A tyrosine on a loop of an Apple domain-containing protein from Penicillium brevicompactum formed the most distinctive part of the site, ringed by side chains from all three heavy-chain CDRs of an antibody Fv. Beside it lay strands bearing hydrophobic and acidic residues. All structures and effects on binding described here were computed, not measured.

Target: MPSIYASVFLATALALSGAQASSECYQSVHNSTMGFFSGAAFSFSYEVQTAADCLNWCGSLEKCQAWLYVGTECDLYRTAPLSVAEIPGFTLGACV

Starting Fv: VH: EVQLQQSGAELVKAGASVKLSCPASGLSIKNSIIHWVKQRPEQGLEWIGRILVQYAYTKFDPKFQGKATITADTSSNTAYLQLSSLTSEDTAVYYCARVNENNALYWGQGTTLTVSS VL: DIQMTQSSSSFSVSLGDRVTITCKATEDIGNRLAWYQQKPGSAPRLLISGASTLQTGVPSRFSGSGSGKDYTLSITSLQTEDVATYYCQQYYSDPLTFGGGTKLEIK

Modelled complex:
């Protein structure tokens, strides 16, 4: 198996005014990584063409903290995963 | 022509387990999303879960966690639903289904499961 | 969970009627809604996906409309073969959920 790749962090210029406790964790991308969540995804789609599209969809929704992408399925979660595992074909957007 | 060729009927004793088959023809199941749905007259249609076969990635309705297991075997081109610890509440018609291009369901013919005491 | 409600469990209809079946979701489902037809002893048949996209082989007298939480299946000029039970289903959020069904019966 190829080694697990830590995401390349794109340094985002975060707005510093009125720092919010809101998580930007959905921007932390982990290739070949599956997340295991305590609850169901609050939404999903099979029609998401790239992991970047999955990330952007999560980012458009205030309640989205994490996402999991596999094939063309994008699953959106309100919480961080409880645990992760290296699994080819999955891309995870979350703080781990 | 794509077909999901479920058997028509199964009779199983309460307390046992059963493994219902969904053989496919006219497509490779490896590239498919397969859903399972339960139907009883008074309970209507209930989604059990799905599998993205290529990735062995399953999702379930919480009501079926611990009751249902969904698997697939690409060498036999067949998806499976296993139901454990059968009771009379498991007596139903069980459908497998594949998705259309818009991700709605194309249904197999269904298997009627009867659980006897 | 998103619940799907079909307010009428049955309709008495006449051949040639225009029939409208409604389906209401508890949340906005972004037009990720399907309509199925089921006849006794048969599996459900997909009629419409994406709220309004007619599936290949389905007669053009069937149509779907709606958005947000409120969706409608229409049959213009009802035929004998349209006597069936009709279910809506959302595929926006897990678990996938179905309406309770609306049965069409000839008067």
């Amino acid at each position: 198996m190829p080694s697990i790749y830590a995401s390349v962090f794109l340094a985002t210029a975060l707005a510093l005014s009125g720092a919010q406790a809101s998580s930007e964790c959905y921007q932390s991308v982990h290739n070949s990584t599956m997340g295991f969540f305590s609850g169901a995804a609050f939404s999903f789609s099979y029609e998401v063409q790239t992991a970047a599209d999955c990330l952007n969809w999560c980012g458009s929704l205030e309640k989205c903290q994490a996402w999991l992408y596999v094939g063309t399925e994008c699953d959106l979660y309100r919480t961080a995963p409880l645990s992760v595992a290296e699994i080819p074909g999955f891309t995870l957007g979350a703080c781990v | 022509e794509v077909q999901l060729q479920q058997s028509g009927a199964e009779l199983v004793k309460a307390g046992a387990s059963v493994k219902l088959s969904c053989p496919a023809s006219g497509l490779s199941i490896k590239n498919s999303i397969i859903h399972w749905v339960k139907q009883r007259p008074e309970q209507g249609l209930e989604w059990i879960g799905r599998i993205l076969v290529q990735y062995a990635y399953t999702k379930f309705d919480p009501k079926f966690q611990g009751k249902a297991t969904i698997t697939a075997d690409t060498s036999s081109n067949t998806a499976y639903l296993q139901l454990s610890s059968l009771t009379s509440e498991d007596t139903a018609v069980y459908y497998c289904a594949r998705v259309n291009e818009n991700n709605a369901l194309y249904w197999g013919q269904g298997t009627t499961l009867t659980v006897s005491s | 969970d998103i619940q799907m409600t079909q307010s009428s469990s049955s309709f008495s209809v006449s051949l040639g009627d225009r029939v409208t079946i409604t389906c209401k979701a508890t949340e906005d489902i972004g037009n990720r809604l399907a309509w199925y037809q089921q006849k006794p002893g048969s599996a459900p048949r997909l009629l419409i996906s994406g709220a309004s996209t007619l599936q290949t082989g389905v007669p053009s007298r069937f149509s779907g409309s709606g958005s947000g939480k409120d969706y409608t299946l229409s049959i213009t000029s009802l035929q004998t073969e349209d006597v069936a039970t009709y279910y809506c289903q959302q595929y926006y959020s897990d678990p996938l959920t179905f309406g309770g069904g609306t049965k069409l019966e000839i008067k």

Residues are numbered sequentially along each chain, and antibody residues are marked heavy or light. That tyrosine, target Y46, was met by heavy I33, H35, R50 and N103, while the light chain ran along target F42 to S45. The starting Fv was the first working design, and each mutant was built from and compared with the working design of the moment.

The first mutant, heavy Y55→N with light D94→S, underperformed in silico. In CDR-H2, heavy Y55 had rested on target V70, G71 and F90, and in CDR-L3, light D94 had lain against target F44. The mutant had no reliable pose, but small polar replacements would plausibly cover less of these nonpolar surfaces.

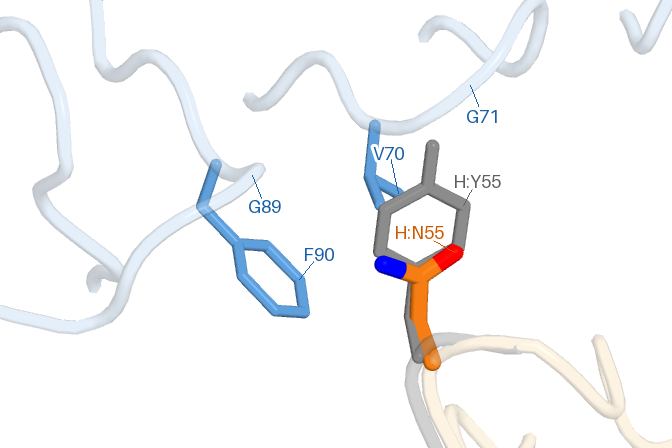
Heavy Y55→N near target V70, G71 and F90, with the old side chain gray, the new one orange and target residues blue. Here and below, any dashes link polar atoms that lie close in one sampled model; the text follows the consensus of the predictions, so the two can differ.

Heavy R50→P with heavy V99→I was predicted to weaken binding greatly. Heavy R50, in CDR-H2, had packed against target F44 and Y46, hydrogen-bonded to Y46 and formed a salt bridge with target E73. Heavy V99, in CDR-H3, had only grazed target Y46. No pose was dependable, though proline has neither arginine's reach nor its charge.

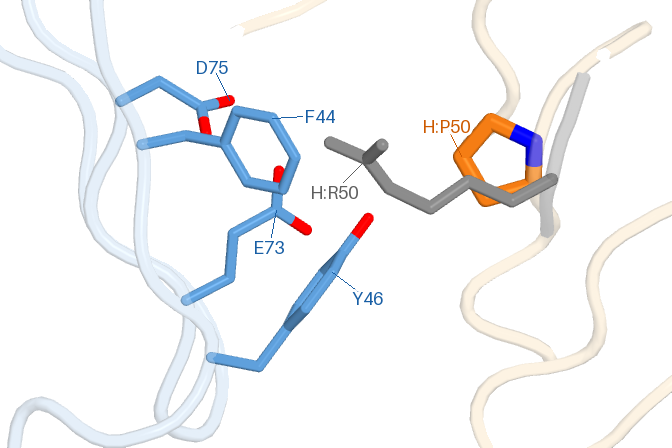
Heavy R50→P beside target F44, Y46 and E73.

The calculation strongly disfavored heavy Y57→G with light Y92→V. The CDR-H2 residue heavy Y57 had nestled among target M34, L68, V70 and F90 while hydrogen-bonding to target D75, a dual role that suits tyrosine and that glycine cannot fill. Light Y92, in CDR-L3, had leaned on target S43 and made backbone hydrogen bonds with S43 and F44. Valine could keep those bonds in principle, but the mutant's placement was uncertain.

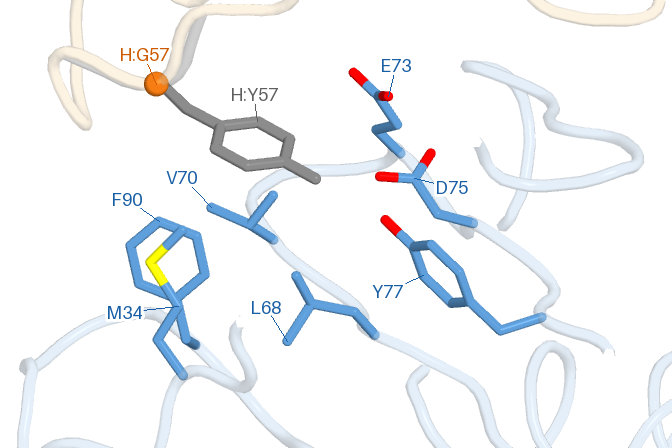
Heavy Y57→G, laid onto the working design's pose, with target M34, L68, V70, D75 and F90.

Combining heavy Y55→N with heavy Y57→R led to severe underperformance in silico and no trustworthy pose. Both aromatic rings over target V70 and F90 were gone. Arginine might have paired with target D75, but its charged tip was probably a poor match for the surrounding hydrophobic patch.

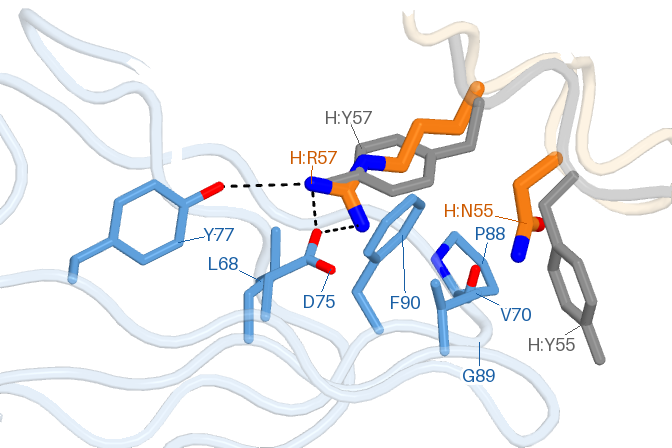
Heavy Y57→R and Y55→N near target L68, V70, D75 and F90.

Heavy R50→P, this time with light D94→G, was again heavily disfavored by the calculation. Both original side chains had touched target F44, and the arginine had also tied target Y46 and E73 to the antibody. New contacts could not be established, but two large setbacks sharing the proline cast suspicion on it.

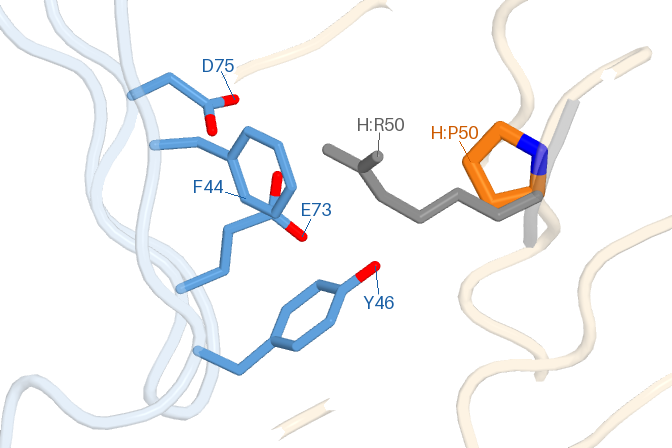
Heavy R50→P, overlaid on the working design's pose, with target F44, Y46 and E73.

Weaker binding was predicted for heavy H35→W with light R32→Y. Heavy H35, in CDR-H1, had hydrogen-bonded to target Y46, and light R32, in CDR-L1, to target S45. Bulky rings may have upset the geometry of these polar links, although no clear pose emerged to show it.

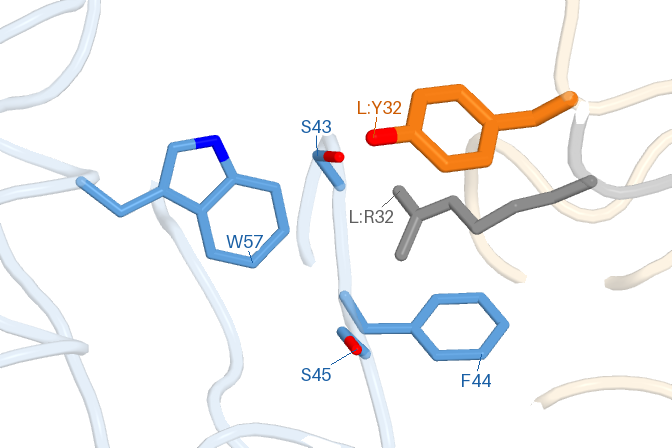
Light R32→Y alongside target S43, F44 and S45.

The mutant carrying heavy Y57→H and heavy N102→Y underperformed badly in silico, and its pose was unresolved. Histidine is aromatic but shorter and more polar than tyrosine, so it may have failed both to cover the hydrophobic patch and to reach target D75. Heavy N102, in CDR-H3, had merely brushed target E47, yet a large ring there could also have contributed.

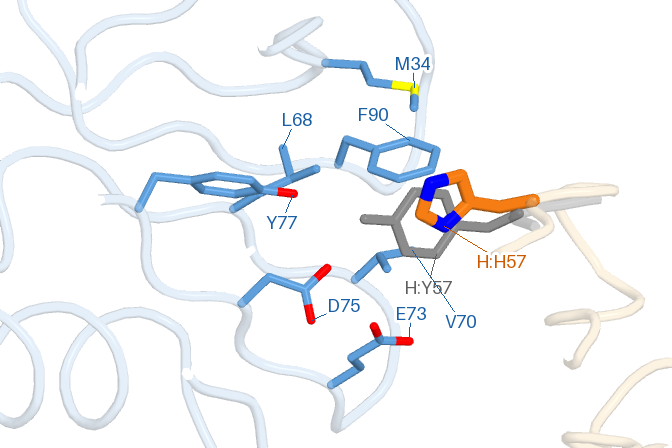
Heavy Y57→H among target M34, L68, V70, D75 and F90.

Heavy R50→G with light Y91→D was disfavored by the calculation. Light Y91, in CDR-L3, had hardly touched target F44, whereas glycine at heavy 50 removed the side chain linking target F44, Y46 and E73. No firm pose was obtained, but the result suggested that losing the arginine was costly even without proline's backbone constraints.

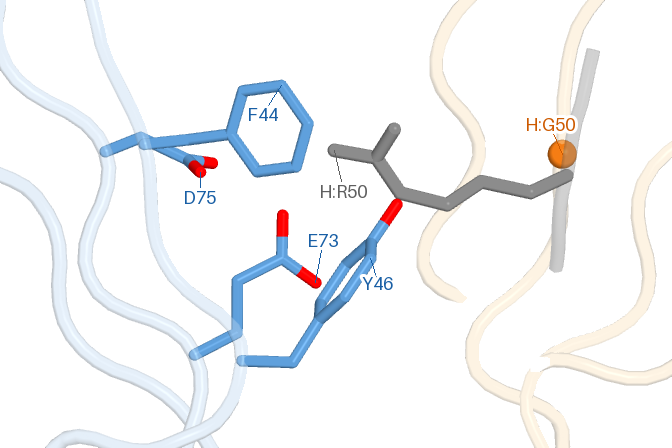
Heavy R50→G facing target F44, Y46 and E73.

Together, heavy H35→F and heavy Y57→M were predicted to weaken binding. These nonpolar side chains could not reproduce the hydrogen bonds to target Y46 and D75, respectively. Hydrophobicity alone seemed insufficient, though the pose was unreliable and the two effects could not be separated.

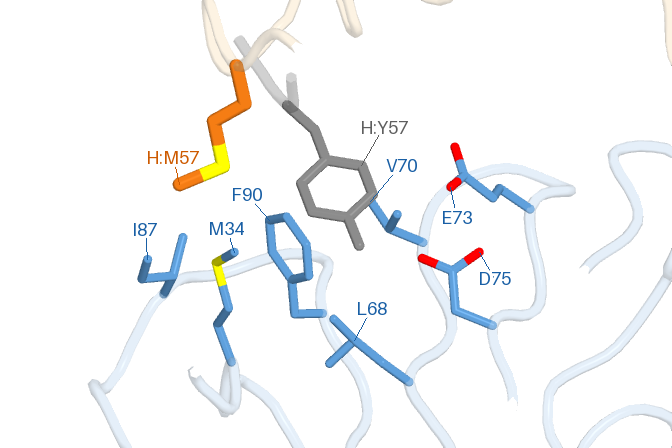
Heavy Y57→M near target M34, L68, V70, D75 and F90.

Light Y91→N with light L96→V, both in CDR-L3, outperformed the working design in silico. Their own contacts changed little: light N91 still just skimmed target F44, and light V96 packed against it as leucine had. Elsewhere, heavy L52 shifted from target E73 to V70, heavy V99 settled onto target Y46, and a hydrogen bond to target E47 from heavy N103 gave way to one from the heavy N102 backbone. The smaller side chains may have let the neighboring loops seat better. Both mutations were carried forward.

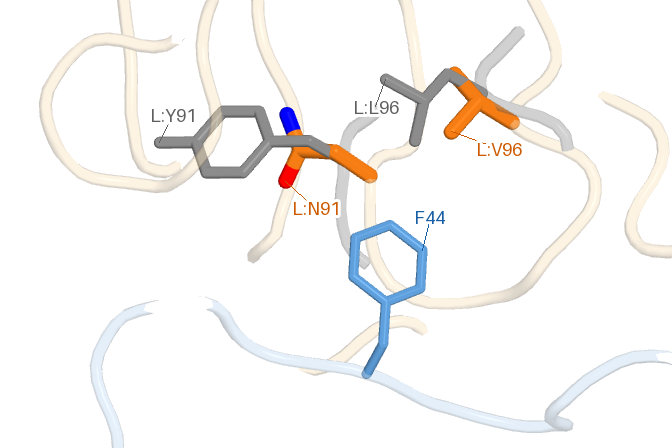
Light L96→V and Y91→N next to target F44.

A large strengthening of binding was predicted for heavy N103→T with light S93→A. In CDR-H3, threonine gave up the asparagine's packing on target Y46 and made no lasting contact. Heavy N102 now packed there instead, hydrogen-bonding to the Y46 backbone and to target S45. In CDR-L3, alanine traded serine's hydrogen bond to the target F42 backbone for packing against that residue, while light R32 stopped packing on target S45. The new role of heavy N102 was a plausible source of the gain, but neither mutation was tested alone. Both entered the working design.

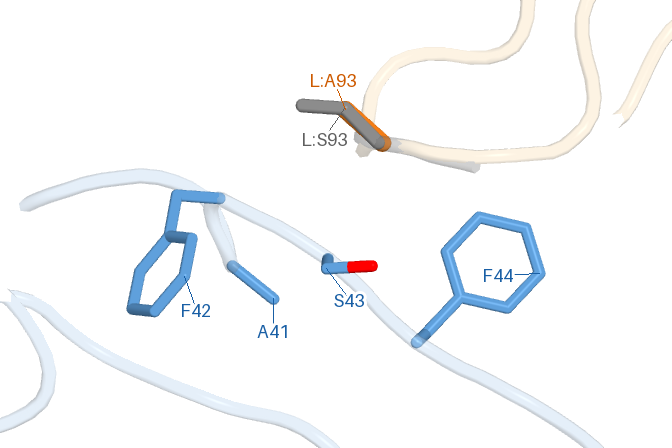
Light S93→A beside target A41, F42, S43 and F44.

Heavy E101→R with light A93→Y was strongly disfavored by the calculation. Like the residues they replaced, heavy R101 in CDR-H3 lay against target E47 and light Y93 against target F42. The arginine formed no salt bridge despite its complementary charge. Light D94 lost a backbone hydrogen bond with target A41, while heavy H35 and light R32 gained packing on target Y46 and S45, respectively. The tyrosine may have nudged CDR-L3, but the contacts did not explain so large a drop.

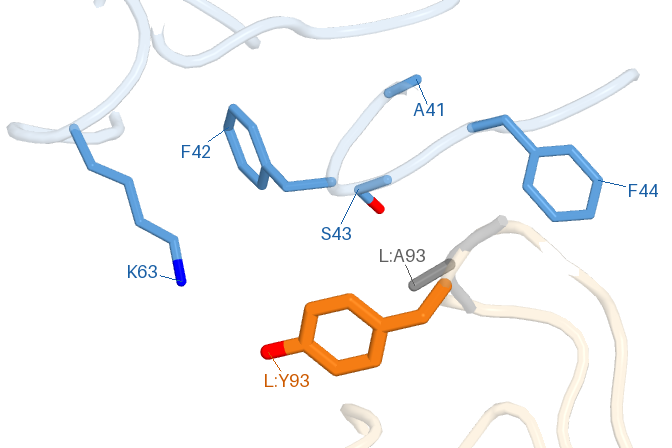
Light A93→Y near target A41, F42, S43 and F44.

On its own, heavy E101→G was favored by the calculation. The glutamate had pressed against target E47, whereas glycine only grazed target Y46 and E47, and the heavy N102 backbone lost its hydrogen bond to E47. Relief of like-charge repulsion was a likely benefit. Since arginine had not rescued the preceding mutant, small size or backbone freedom may also have mattered. The glycine was retained.

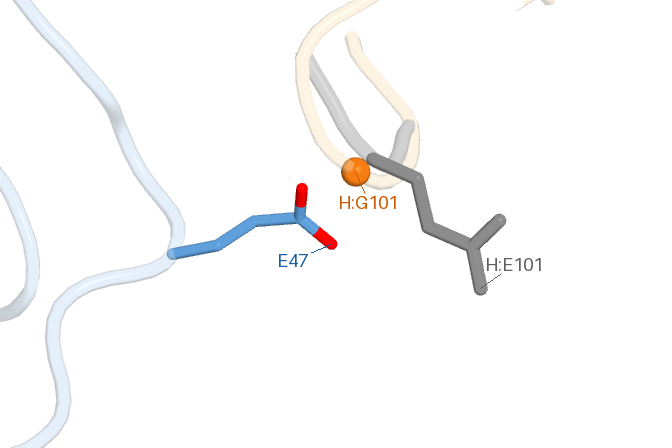
Heavy E101→G next to target E47.

Heavy L52→V with light A93→G left predicted binding essentially unchanged. In CDR-H2, valine lost leucine's packing on target V70 and only brushed target E73, while glycine replaced packing on target F42 with faint contacts from A41 to F44. A new salt bridge between heavy R50 and target D75 may have offset those losses. The working design stayed as it was.

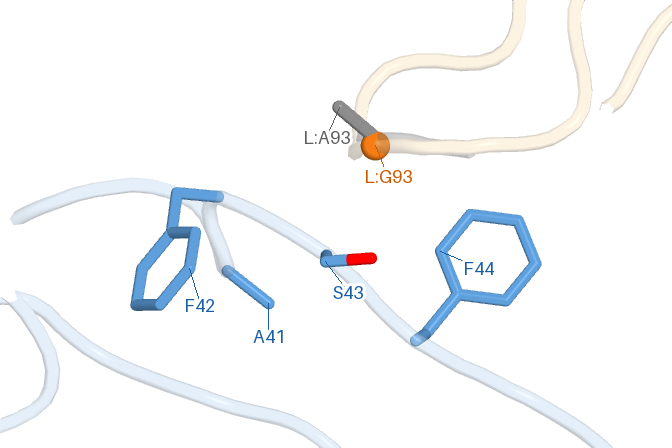
Light A93→G along target A41, F42, S43 and F44.

Heavy Y55→I with light R32→L underperformed by a wide margin in silico. The tyrosine had spread over target V70, G71, G89 and F90, and the arginine had packed on target S45 and hydrogen-bonded to the target F44 backbone. The pose was indeterminate, but isoleucine lacks the broad ring face, and leucine's side chain cannot donate that bond.

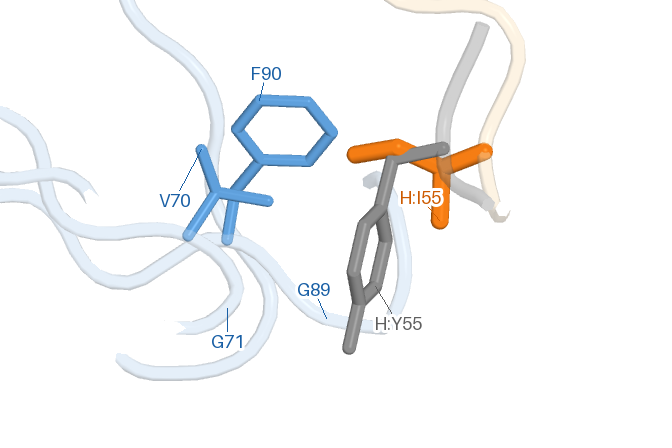
Heavy Y55→I, placed on the working design's pose, with target V70, G71, G89 and F90.

The best design overall therefore carried heavy E101→G and N103→T with light Y91→N, S93→A and L96→V. It far outperformed the starting Fv in silico, and its interface was predicted with confidence.

Final Fv: VH: EVQLQQSGAELVKAGASVKLSCPASGLSIKNSIIHWVKQRPEQGLEWIGRILVQYAYTKFDPKFQGKATITADTSSNTAYLQLSSLTSEDTAVYYCARVNGNTALYWGQGTTLTVSS VL: DIQMTQSSSSFSVSLGDRVTITCKATEDIGNRLAWYQQKPGSAPRLLISGASTLQTGVPSRFSGSGSGKDYTLSITSLQTEDVATYYCQQNYADPVTFGGGTKLEIK

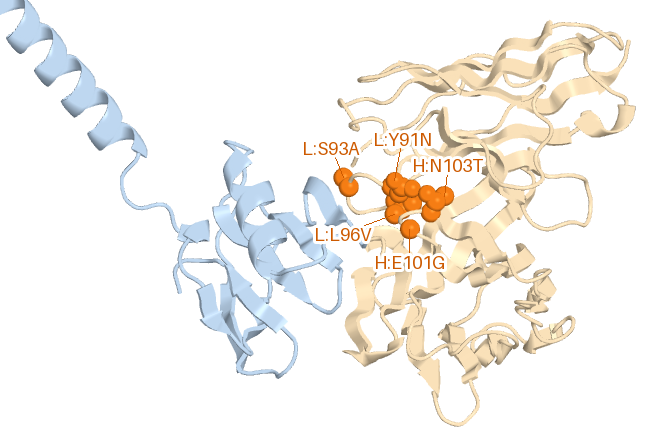
The final complex, with the target pale blue, the Fv pale orange and side chains that differ from the start as orange spheres.

Against this target, the predictions favored keeping the aromatic and polar anchors while trimming the CDR3 loops, although most mutations were judged only in pairs. Target Y46 was best served by hydrogen bonds from heavy H35, R50 and N102, with nonpolar support from heavy I33 and V99. The patch around target V70 and F90 suited tyrosines at heavy 55 and 57, and target E73 and D75 were paired with positive charges at heavy R50 and K59. Along target A41 to S45, the favored arrangement combined hydrogen bonds from light R32 and the backbones of light Y92 and D94 with compact side chains at light 93 and 96.

The calculation disfavored every mutant that replaced heavy H35, R50, Y55 or Y57, or light R32, Y92 or D94, as well as the pairing of bulky residues at heavy 101 and light 93. Opposite target E47, it preferred glycine to another acid.